Mutations in a nanobody against a Nocardiopsis DUF1850 domain-containing protein

Target sequence: MATVPALRVIDDGTVIGHLPLAEGETLTVAYVHSIDGLPIEEDLTVRDGRLVAESTRSVQYGAGMGQIPGEGEARADGEWWVVDAMDRDVGAEMVLRPGSAAVDHRLRTSDAEVRLSPCLTAHRVVVAPVRVSTLQSLLGRAPRPEC

Starting nanobody, numbered sequentially along the chain: QVQLVESGGGLVQAGGSLRLSCAVSGRTFNLHITGWFRQAPGKEREFVATINWFNGRTLYADSVKGRFTISRDTAKNMVFLQMNSLKIEDTALYYCAVTQAFSLPDIELPDDYDYWGQGTQVTVSS

Here is the predicted structure of the unmutated complex.
């Protein structure tokens, strides 16, 4: 049976859906940081069934935010401060604890964006690379958190 | 399965400095964020500083900006808090905490951290 890659999204142990993501395509985790109110985006790919963090970017800000040298290649890109080439193994699953509605924690792929924060604030959300059958992919549902 | 041990607390005069250490041991793979918190007598535990292992980003509570610096030694699984220009109001029990969460957008909320140390006392005298 043919299978295709996807991201399984699990809310406190319950699978709530799958996001299609081919190997090499980017998953972006996006949110607004609660303390400084600035947007953050973090890009991951899937390699060999594991999530790999590739880059992060944040809007440049005033005092109080800093970066630790050696975690990749840092640069300014317009209003963004970007760290690329991180190549950091996150593992077979990624744990998120979505913030409040003001934080607006989201999962984004080229085809979809899932808002976590309205309904899943403070939940333990797990994102795991999996392979699903082609039929499951055609009939399956993207995560739609509702409350 | 994860243990955190703080050290470096003590008695110091106002204006002085202390450096706190947090040694993290056990199953440390996938620990992405380390935070420092403090609790003064009669007050709620409050956020002090955090460091994100994934992207290197540091953040500070407004009350400590410019005076405290968080840093890490990844080879030794240690996190440090350098506290300069200490004030009497910095007196508190200081805790380190870690989470397995990839991102922690409400970094000031203690309930979002999975593992905690026992705390180290910092006392600032006049």
């Amino acid at each position: 049976m043919a299978t295709v890659p996807a991201l399984r999204v699990i809310d406190d142990g319950t699978v709530i859906g799958h996001l299609p993501l081919a190997e090499g395509e980017t998953l972006t985790v996006a949110y607004v940081h609660s303390i400084d109110g600035l947007p953050i985006e973090e890009d991951l790919t899937v390699r060999d069934g594991r999530l790999v963090a590739e880059s992060t970017r944040s809007v440049q800000y005033g005092a109080g935010m800093g970066q630790i040298p050696g975690e990749g290649e840092a640069r300014a890109d317009g209003e963004w401060w970007v760290v690329d080439a991180m190549d950091r193994d996150v593992g077979a699953e990624m744990v998120l604890r979505p913030g409040s509605a003001a934080v607006d924690h989201r999962l984004r792929t080229s085809d979809a964006e899932v808002r976590l924060s309205p309904c899943l604030t403070a939940h333990r959300v797990v994102v795991a690379p999996v392979r699903v059958s082609t039929l499951q992919s055609l009939l399956g549902r993207a995560p739609r958190p509702e409350c | 399965q994860v243990q955190l041990v703080e050290s470096g607390g003590g008695l110091v005069q106002a204006g002085g400095s202390l450096r706190l250490s947090c040694a993290v041991s056990g199953r440390t793979f996938n620990l992405h964020i380390t935070g420092w918190f403090r609790q003064a007598p009669g007050k709620e535990r409050e956020f002090v500083a955090t460091i994100n292992w994934f992207n290197g980003r540091t953040l500070y509570a407004d009350s400590v900006k410019g005076r405290f610096t968080i840093s890490r030694d990844t080879a030794k699984n240690m996190v440090f808090l350098q506290m300069n220009s200490l004030k009497i109001e910095d007196t508190a029990l200081y805790y380190c905490a870690v989470t397995q969460a990839f991102s922690l957008p409400d970094i000031e909320l203690p309930d979002d951290y999975d593992y905690w140390g026992q705390g180290t006392q910092v006392t600032v005298s006049s």

All structures and changes in binding described here come from a computer model's assessment of predicted interfaces, and none is measured.

The first candidate, R57K/L104I, is predicted to be damaging relative to the starting design, which remains the incumbent. In that design, the binder's R57 in CDR2 rests against target I40 and M65, and its L104 in CDR3 against target R97. Both mutations are conservative, yet the model cannot place the mutant reliably, so the contacts offer no explanation.

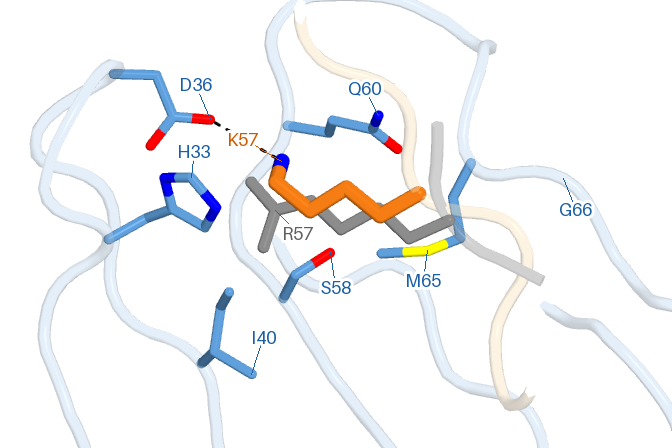
Binder mutation R57K near target I40 and M65, with the old side chain in gray, the new one in orange and target residues in blue. Here and below, any dashes link polar atoms that lie close in one sampled model; a bond that most other predictions lack is treated as absent in the text.

N55L, in CDR2, is predicted to be advantageous and becomes the incumbent. The asparagine hydrogen-bonds to target E42 and touches T56, whereas leucine simply lies against E42. The gain may be indirect: binder S103 switches its hydrogen bond from target H105 to E42, binder Q100 gains one to target R124, and binder R72 no longer sits near the like charge of target R88.

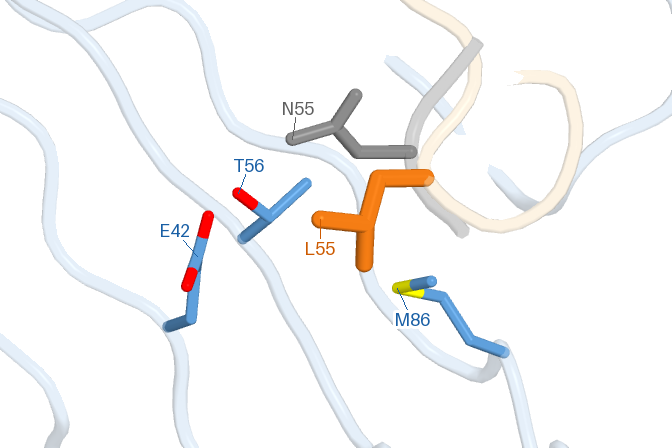
Binder mutation N55L with target E42, T56 and M86.

For F54Y/R57G/I107W, the prediction is severely damaging. In the incumbent, binder F54 lies against target A53, R88, D89 and V90, binder R57 forms a salt bridge with target E42, and I107 in CDR3 covers target H33 and I35. Glycine cannot keep the salt bridge, and the larger aromatics may crowd their sites, but no dependable complex emerges to distinguish these causes.

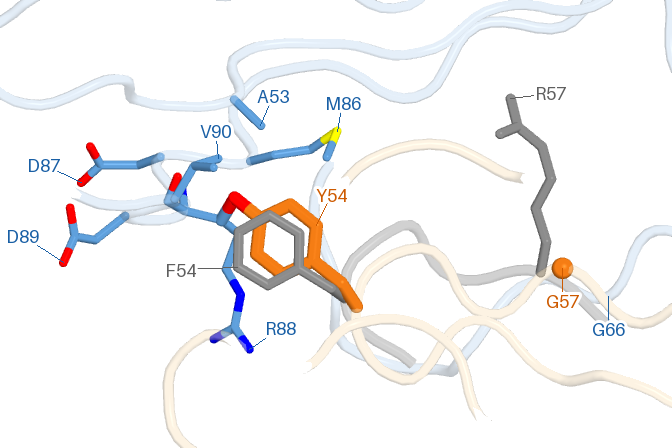
Binder mutations F54Y/R57G with target A53, R88, D89 and V90.

W53R/P105V is also predicted to be severely damaging, and its binding mode is unresolved. Binder W53 in CDR2 only grazes target I68 and E71. P105 in CDR3 nestles against target Y31, V103 and H105 while its backbone hydrogen-bonds to S34. The proline has more to lose, though this pair alone cannot assign the blame.

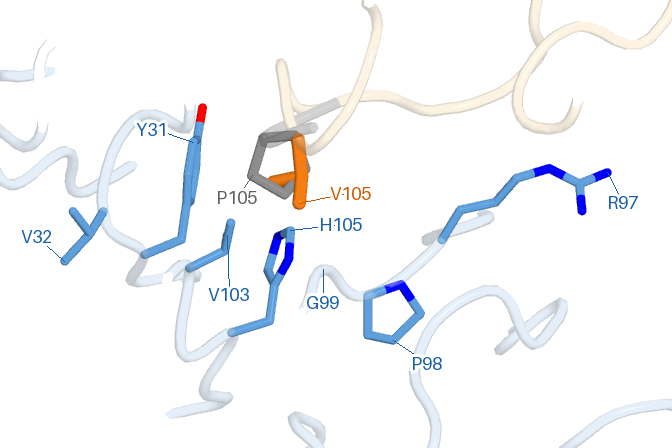
Binder mutation P105V with target Y31, V103 and H105.

Pairing W53R with a different CDR3 mutation, as W53R/D112N, is predicted to be advantageous, and both are carried forward. The contacts do not explain why. The new arginine approaches the like charge of target R88, N112 leans on target R97 as the aspartate did, and binder R57 loses its salt bridge to target E42. That R53 is acceptable here does cast more suspicion on P105V.

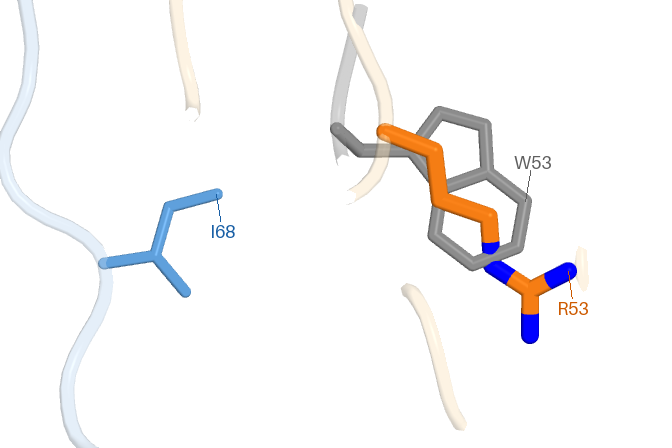
Binder mutation W53R beside target I68.

The CDR3 candidate A101L/N112D is predicted to be damaging. Leucine extends alanine's faint contact to cover target V95, L96 and R97, and D112 forms a salt bridge with R97. However, binder D114 loses its own salt bridge to that arginine, and binder L104 loses contact with it. The new interactions seem to displace existing ones.

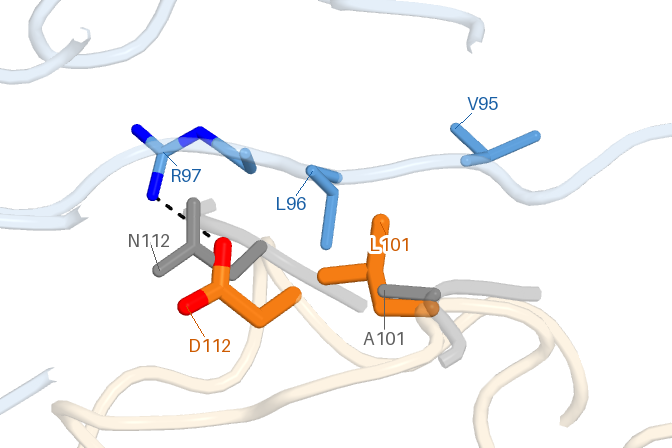
Binder mutations A101L/N112D with target V95, L96 and R97.

With N30S/E108K, the predicted effect is severely damaging. N30 in CDR1 hydrogen-bonds to the backbone of target V90, while the shorter serine makes no stable contact. E108 in CDR3 hydrogen-bonds to target S34, and lysine, which cannot accept a hydrogen bond through its side chain, merely rests on I35. Either lost bond could contribute.

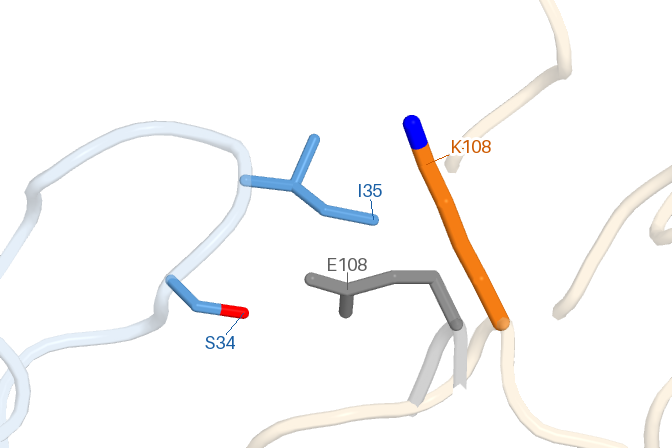
Binder mutation E108K with target S34 and I35.

N30A/N52K/N112D is predicted to be severely damaging as well. Alanine cannot make the binder's side-chain bond to target V90, lysine adds length and charge at a CDR2 position that only brushes target I68, and aspartate returns beside target R97. The model finds no convincing arrangement, leaving their separate effects unknown.

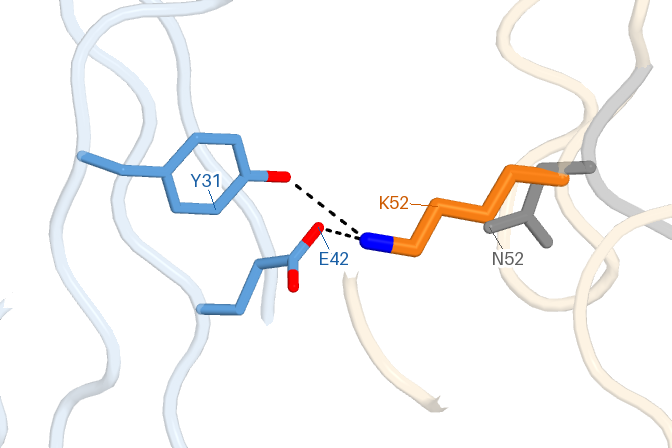
Binder mutation N52K near target Y31 and E42.

Taken alone, P105V is predicted to be severely damaging, and the complex can no longer be modelled with confidence. Valine is hydrophobic and similar in size, so nonpolar bulk appears insufficient. The proline ring probably both fits against target Y31, V103 and H105 and holds CDR3 in the shape needed for backbone bonding to target S34.

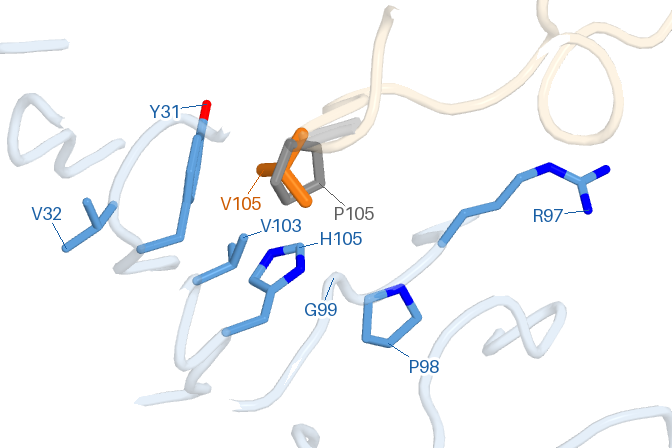
Binder mutation P105V amid target Y31, G99, V103 and H105.

The CDR2 pair L55N/R57N is predicted to be advantageous and gives a new incumbent. Restored N55 again hydrogen-bonds to target E42 while touching T56. N57 skims target I40, S58 and A63, replacing an arginine that had only slight contact left. Since leucine was preferred at binder position 55 earlier, the better residue there may depend on its neighbors, or R57N may supply the gain.

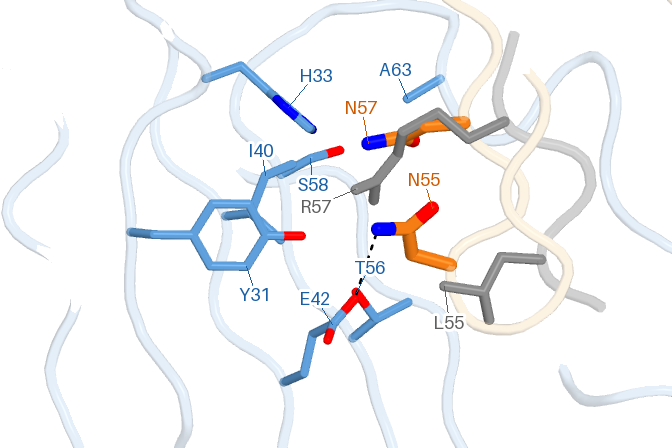
Binder mutations L55N/R57N with target I40, E42, T56, S58 and A63.

T99Y/N112L, both in CDR3, is predicted to be severely damaging. Binder T99 lies at the edge of target R97, and N112 rests against it. Larger, more hydrophobic side chains may fit poorly around this charged residue, but without a trustworthy structure that remains conjecture.

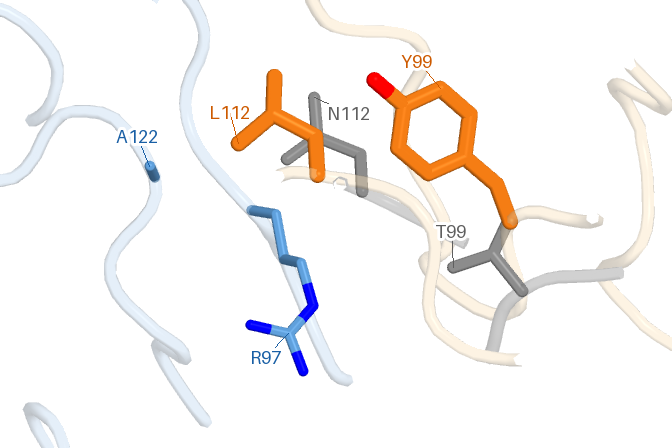
Binder mutations T99Y/N112L with target R97 and A122.

The prediction for F102M/P105A is severely damaging, again with no well-defined complex. F102 in CDR3 fills a largely hydrophobic patch formed by target L44, A53, V90, M94 and L96, and pairs its backbone with V95. Flexible methionine may fill it less well than a flat ring, but losing binder P105 could account for the result by itself.

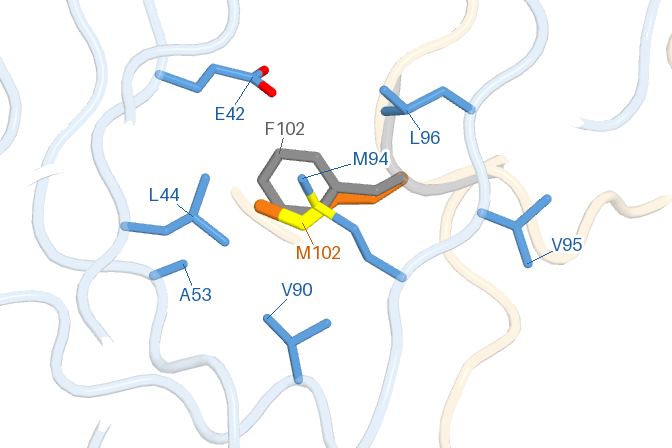
Binder mutation F102M with target L44, A53, V90, M94, V95 and L96.

N57W is predicted to be damaging. Where asparagine hardly reaches the target, tryptophan spreads over target I40, T56, R57, S58, M65, W81 and V83. Meanwhile, binder L59 loses contact with target I35, and binder Q100 with target V95. Accommodating the indole apparently shifts the binder at a cost that the extra packing does not repay.

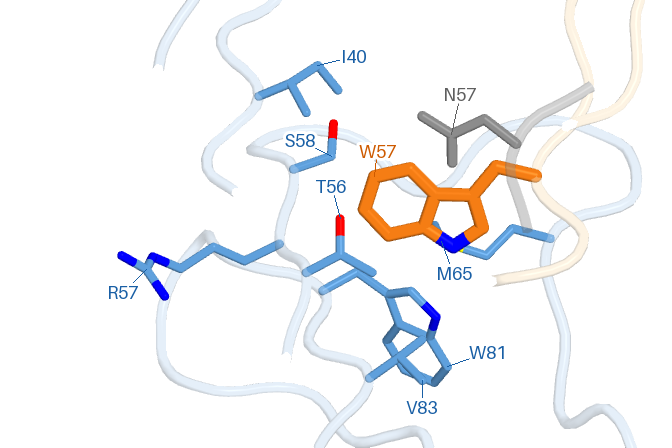
Binder mutation N57W with target I40, T56, S58, M65, W81 and V83.

N52R/F54L/I107V is predicted to be advantageous, and all three mutations enter the incumbent. Binder R52 forms a salt bridge with target E42, which asparagine did not reach. L54 sits against target A53, M86 and R88, where phenylalanine touched R88 and V90. V107 gives up packing on target I35 and only grazes H33 and S34. The salt bridge is a plausible source of the gain, though it is not isolated, and the earlier candidate containing N52K suggests that positive charge is no guarantee.

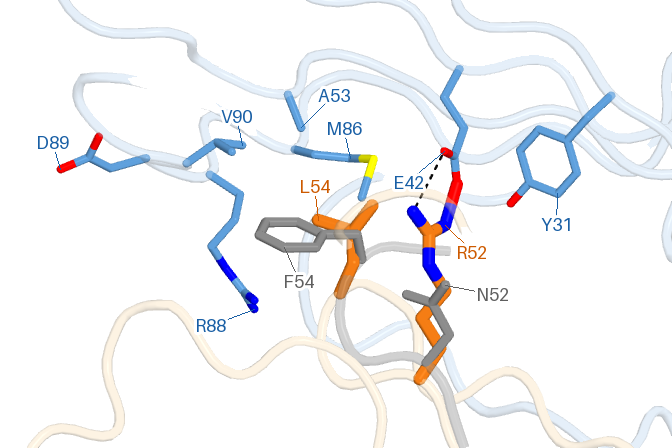
Binder mutations N52R/F54L with target E42, A53, M86, R88 and V90.

In CDR3, S103I/P105A is predicted to be severely damaging. Isoleucine keeps the backbone bond to target R97 and packs against V29, Y31, L96 and H105, but gives up serine's hydrogen bond to H105. Alanine loses proline's packing and its backbone bonds to target H33 and S34, bonding to R97 instead. The loop appears to reseat, and binder F47 and L59 also lose contact with target I35 and H33, respectively.

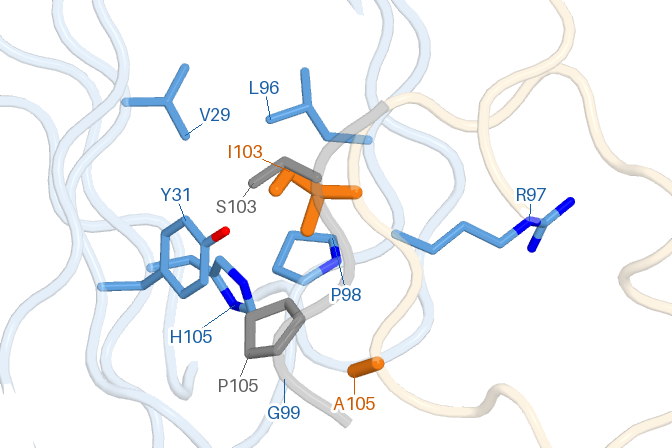
Binder mutations S103I/P105A with target V29, Y31, L96, R97 and H105.

L59Q/N112W is likewise predicted to be severely damaging. L59 in CDR2 covers target H33 and I35, and glutamine trades that packing for a hydrogen bond to D36. Tryptophan at binder position 112 adds contact with target R97 and A122. Uncovering the nonpolar I35 side chain or crowding R97 could each be responsible.

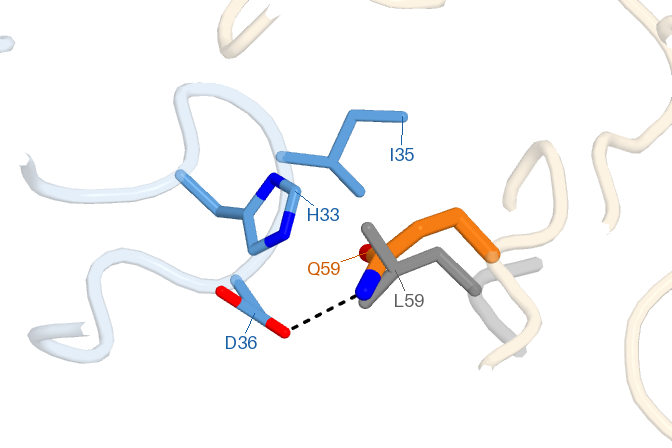
Binder mutation L59Q with target H33, I35 and D36.

For L54Q/T58S in CDR2, the expected effect is damaging. Glutamine keeps contact with target R88 but loses A53 and M86, which likely suit a nonpolar partner. Serine retains a hydroxyl, yet lacks threonine's hydrogen bond to the backbone of target G66 and only brushes A63 and G64. Threonine's methyl group may help orient that bond, though the two losses cannot be separated.

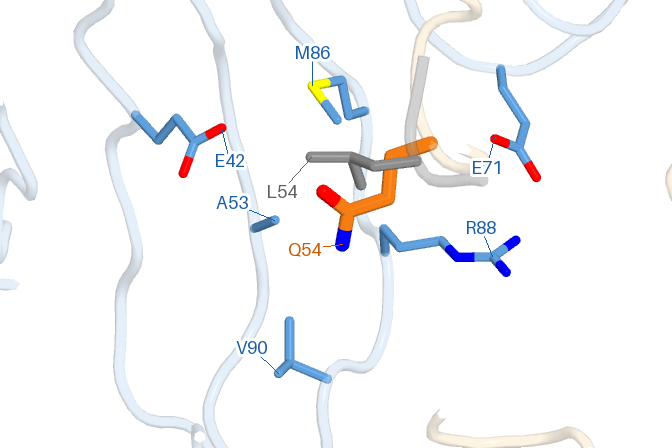
Binder mutation L54Q with target A53, M86 and R88.

G56K/P105G is predicted to be severely damaging. Lysine in CDR2 settles against target I68, which glycine scarcely touched. G105 keeps a backbone bond to target S34 and adds one to R97, but loses the packing against Y31, V103 and H105, and neighboring binder D106 loses its bond to S34. This fits a need for proline's ring and rigidity, although G56K may contribute.

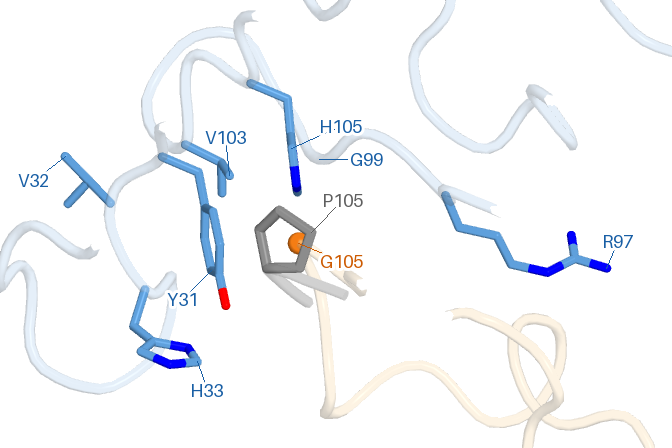
Binder mutation P105G with target Y31, H33, R97, V103 and H105.

The best design is the incumbent established by N52R/F54L/I107V. It differs from the start by N52R/W53R/F54L/R57N/I107V/D112N, has a confidently modelled interface, and is predicted to bind far better.

Final sequence: QVQLVESGGGLVQAGGSLRLSCAVSGRTFNLHITGWFRQAPGKEREFVATIRRLNGNTLYADSVKGRFTISRDTAKNMVFLQMNSLKIEDTALYYCAVTQAFSLPDVELPDNYDYWGQGTQVTVSS

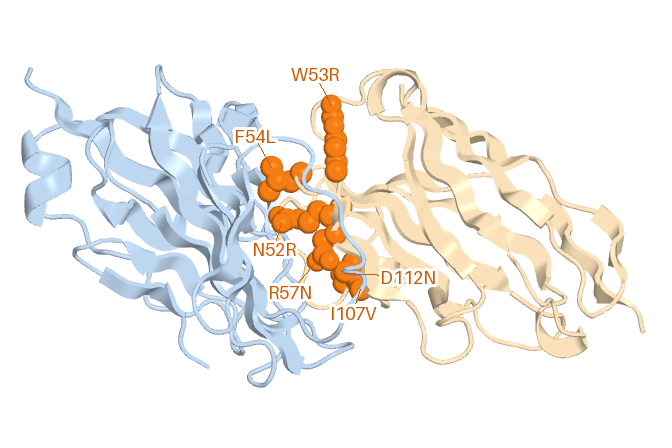
The whole final complex, with the target in pale blue, the binder in pale orange and side chains that differ from the start as orange spheres.

Against this target, the predictions favor an intact CDR3 core. The strongest case is for proline at binder position 105, seated against target Y31, V103 and H105 with its backbone bonded to H33 and S34. Every candidate replacing it is predicted to be severely damaging, including the lone valine mutation. With less direct evidence, they favor keeping aromatic F102 against target L44, V90 and M94, small polar S103 beside target H105, and the backbone pairing of these two binder residues with target V95 and R97. Acidic D106 and E108 supply hydrogen bonds to target S34.

In CDR2, the predictions favor arginine at 52 to reach target E42, leucine at 54 against target A53 and M86, threonine at 58 for the backbone of target G66, and a nonpolar residue at 59 over target H33 and I35. These preferences come from combined mutations and are provisional, and the choice at binder position 55 appears to depend on context. The predictions disfavor tryptophan at binder position 57, and candidates that add bulk around target R97 or replace binder N30 consistently fare worse. In these models, added contact tends not to help when it displaces interactions the binder already makes.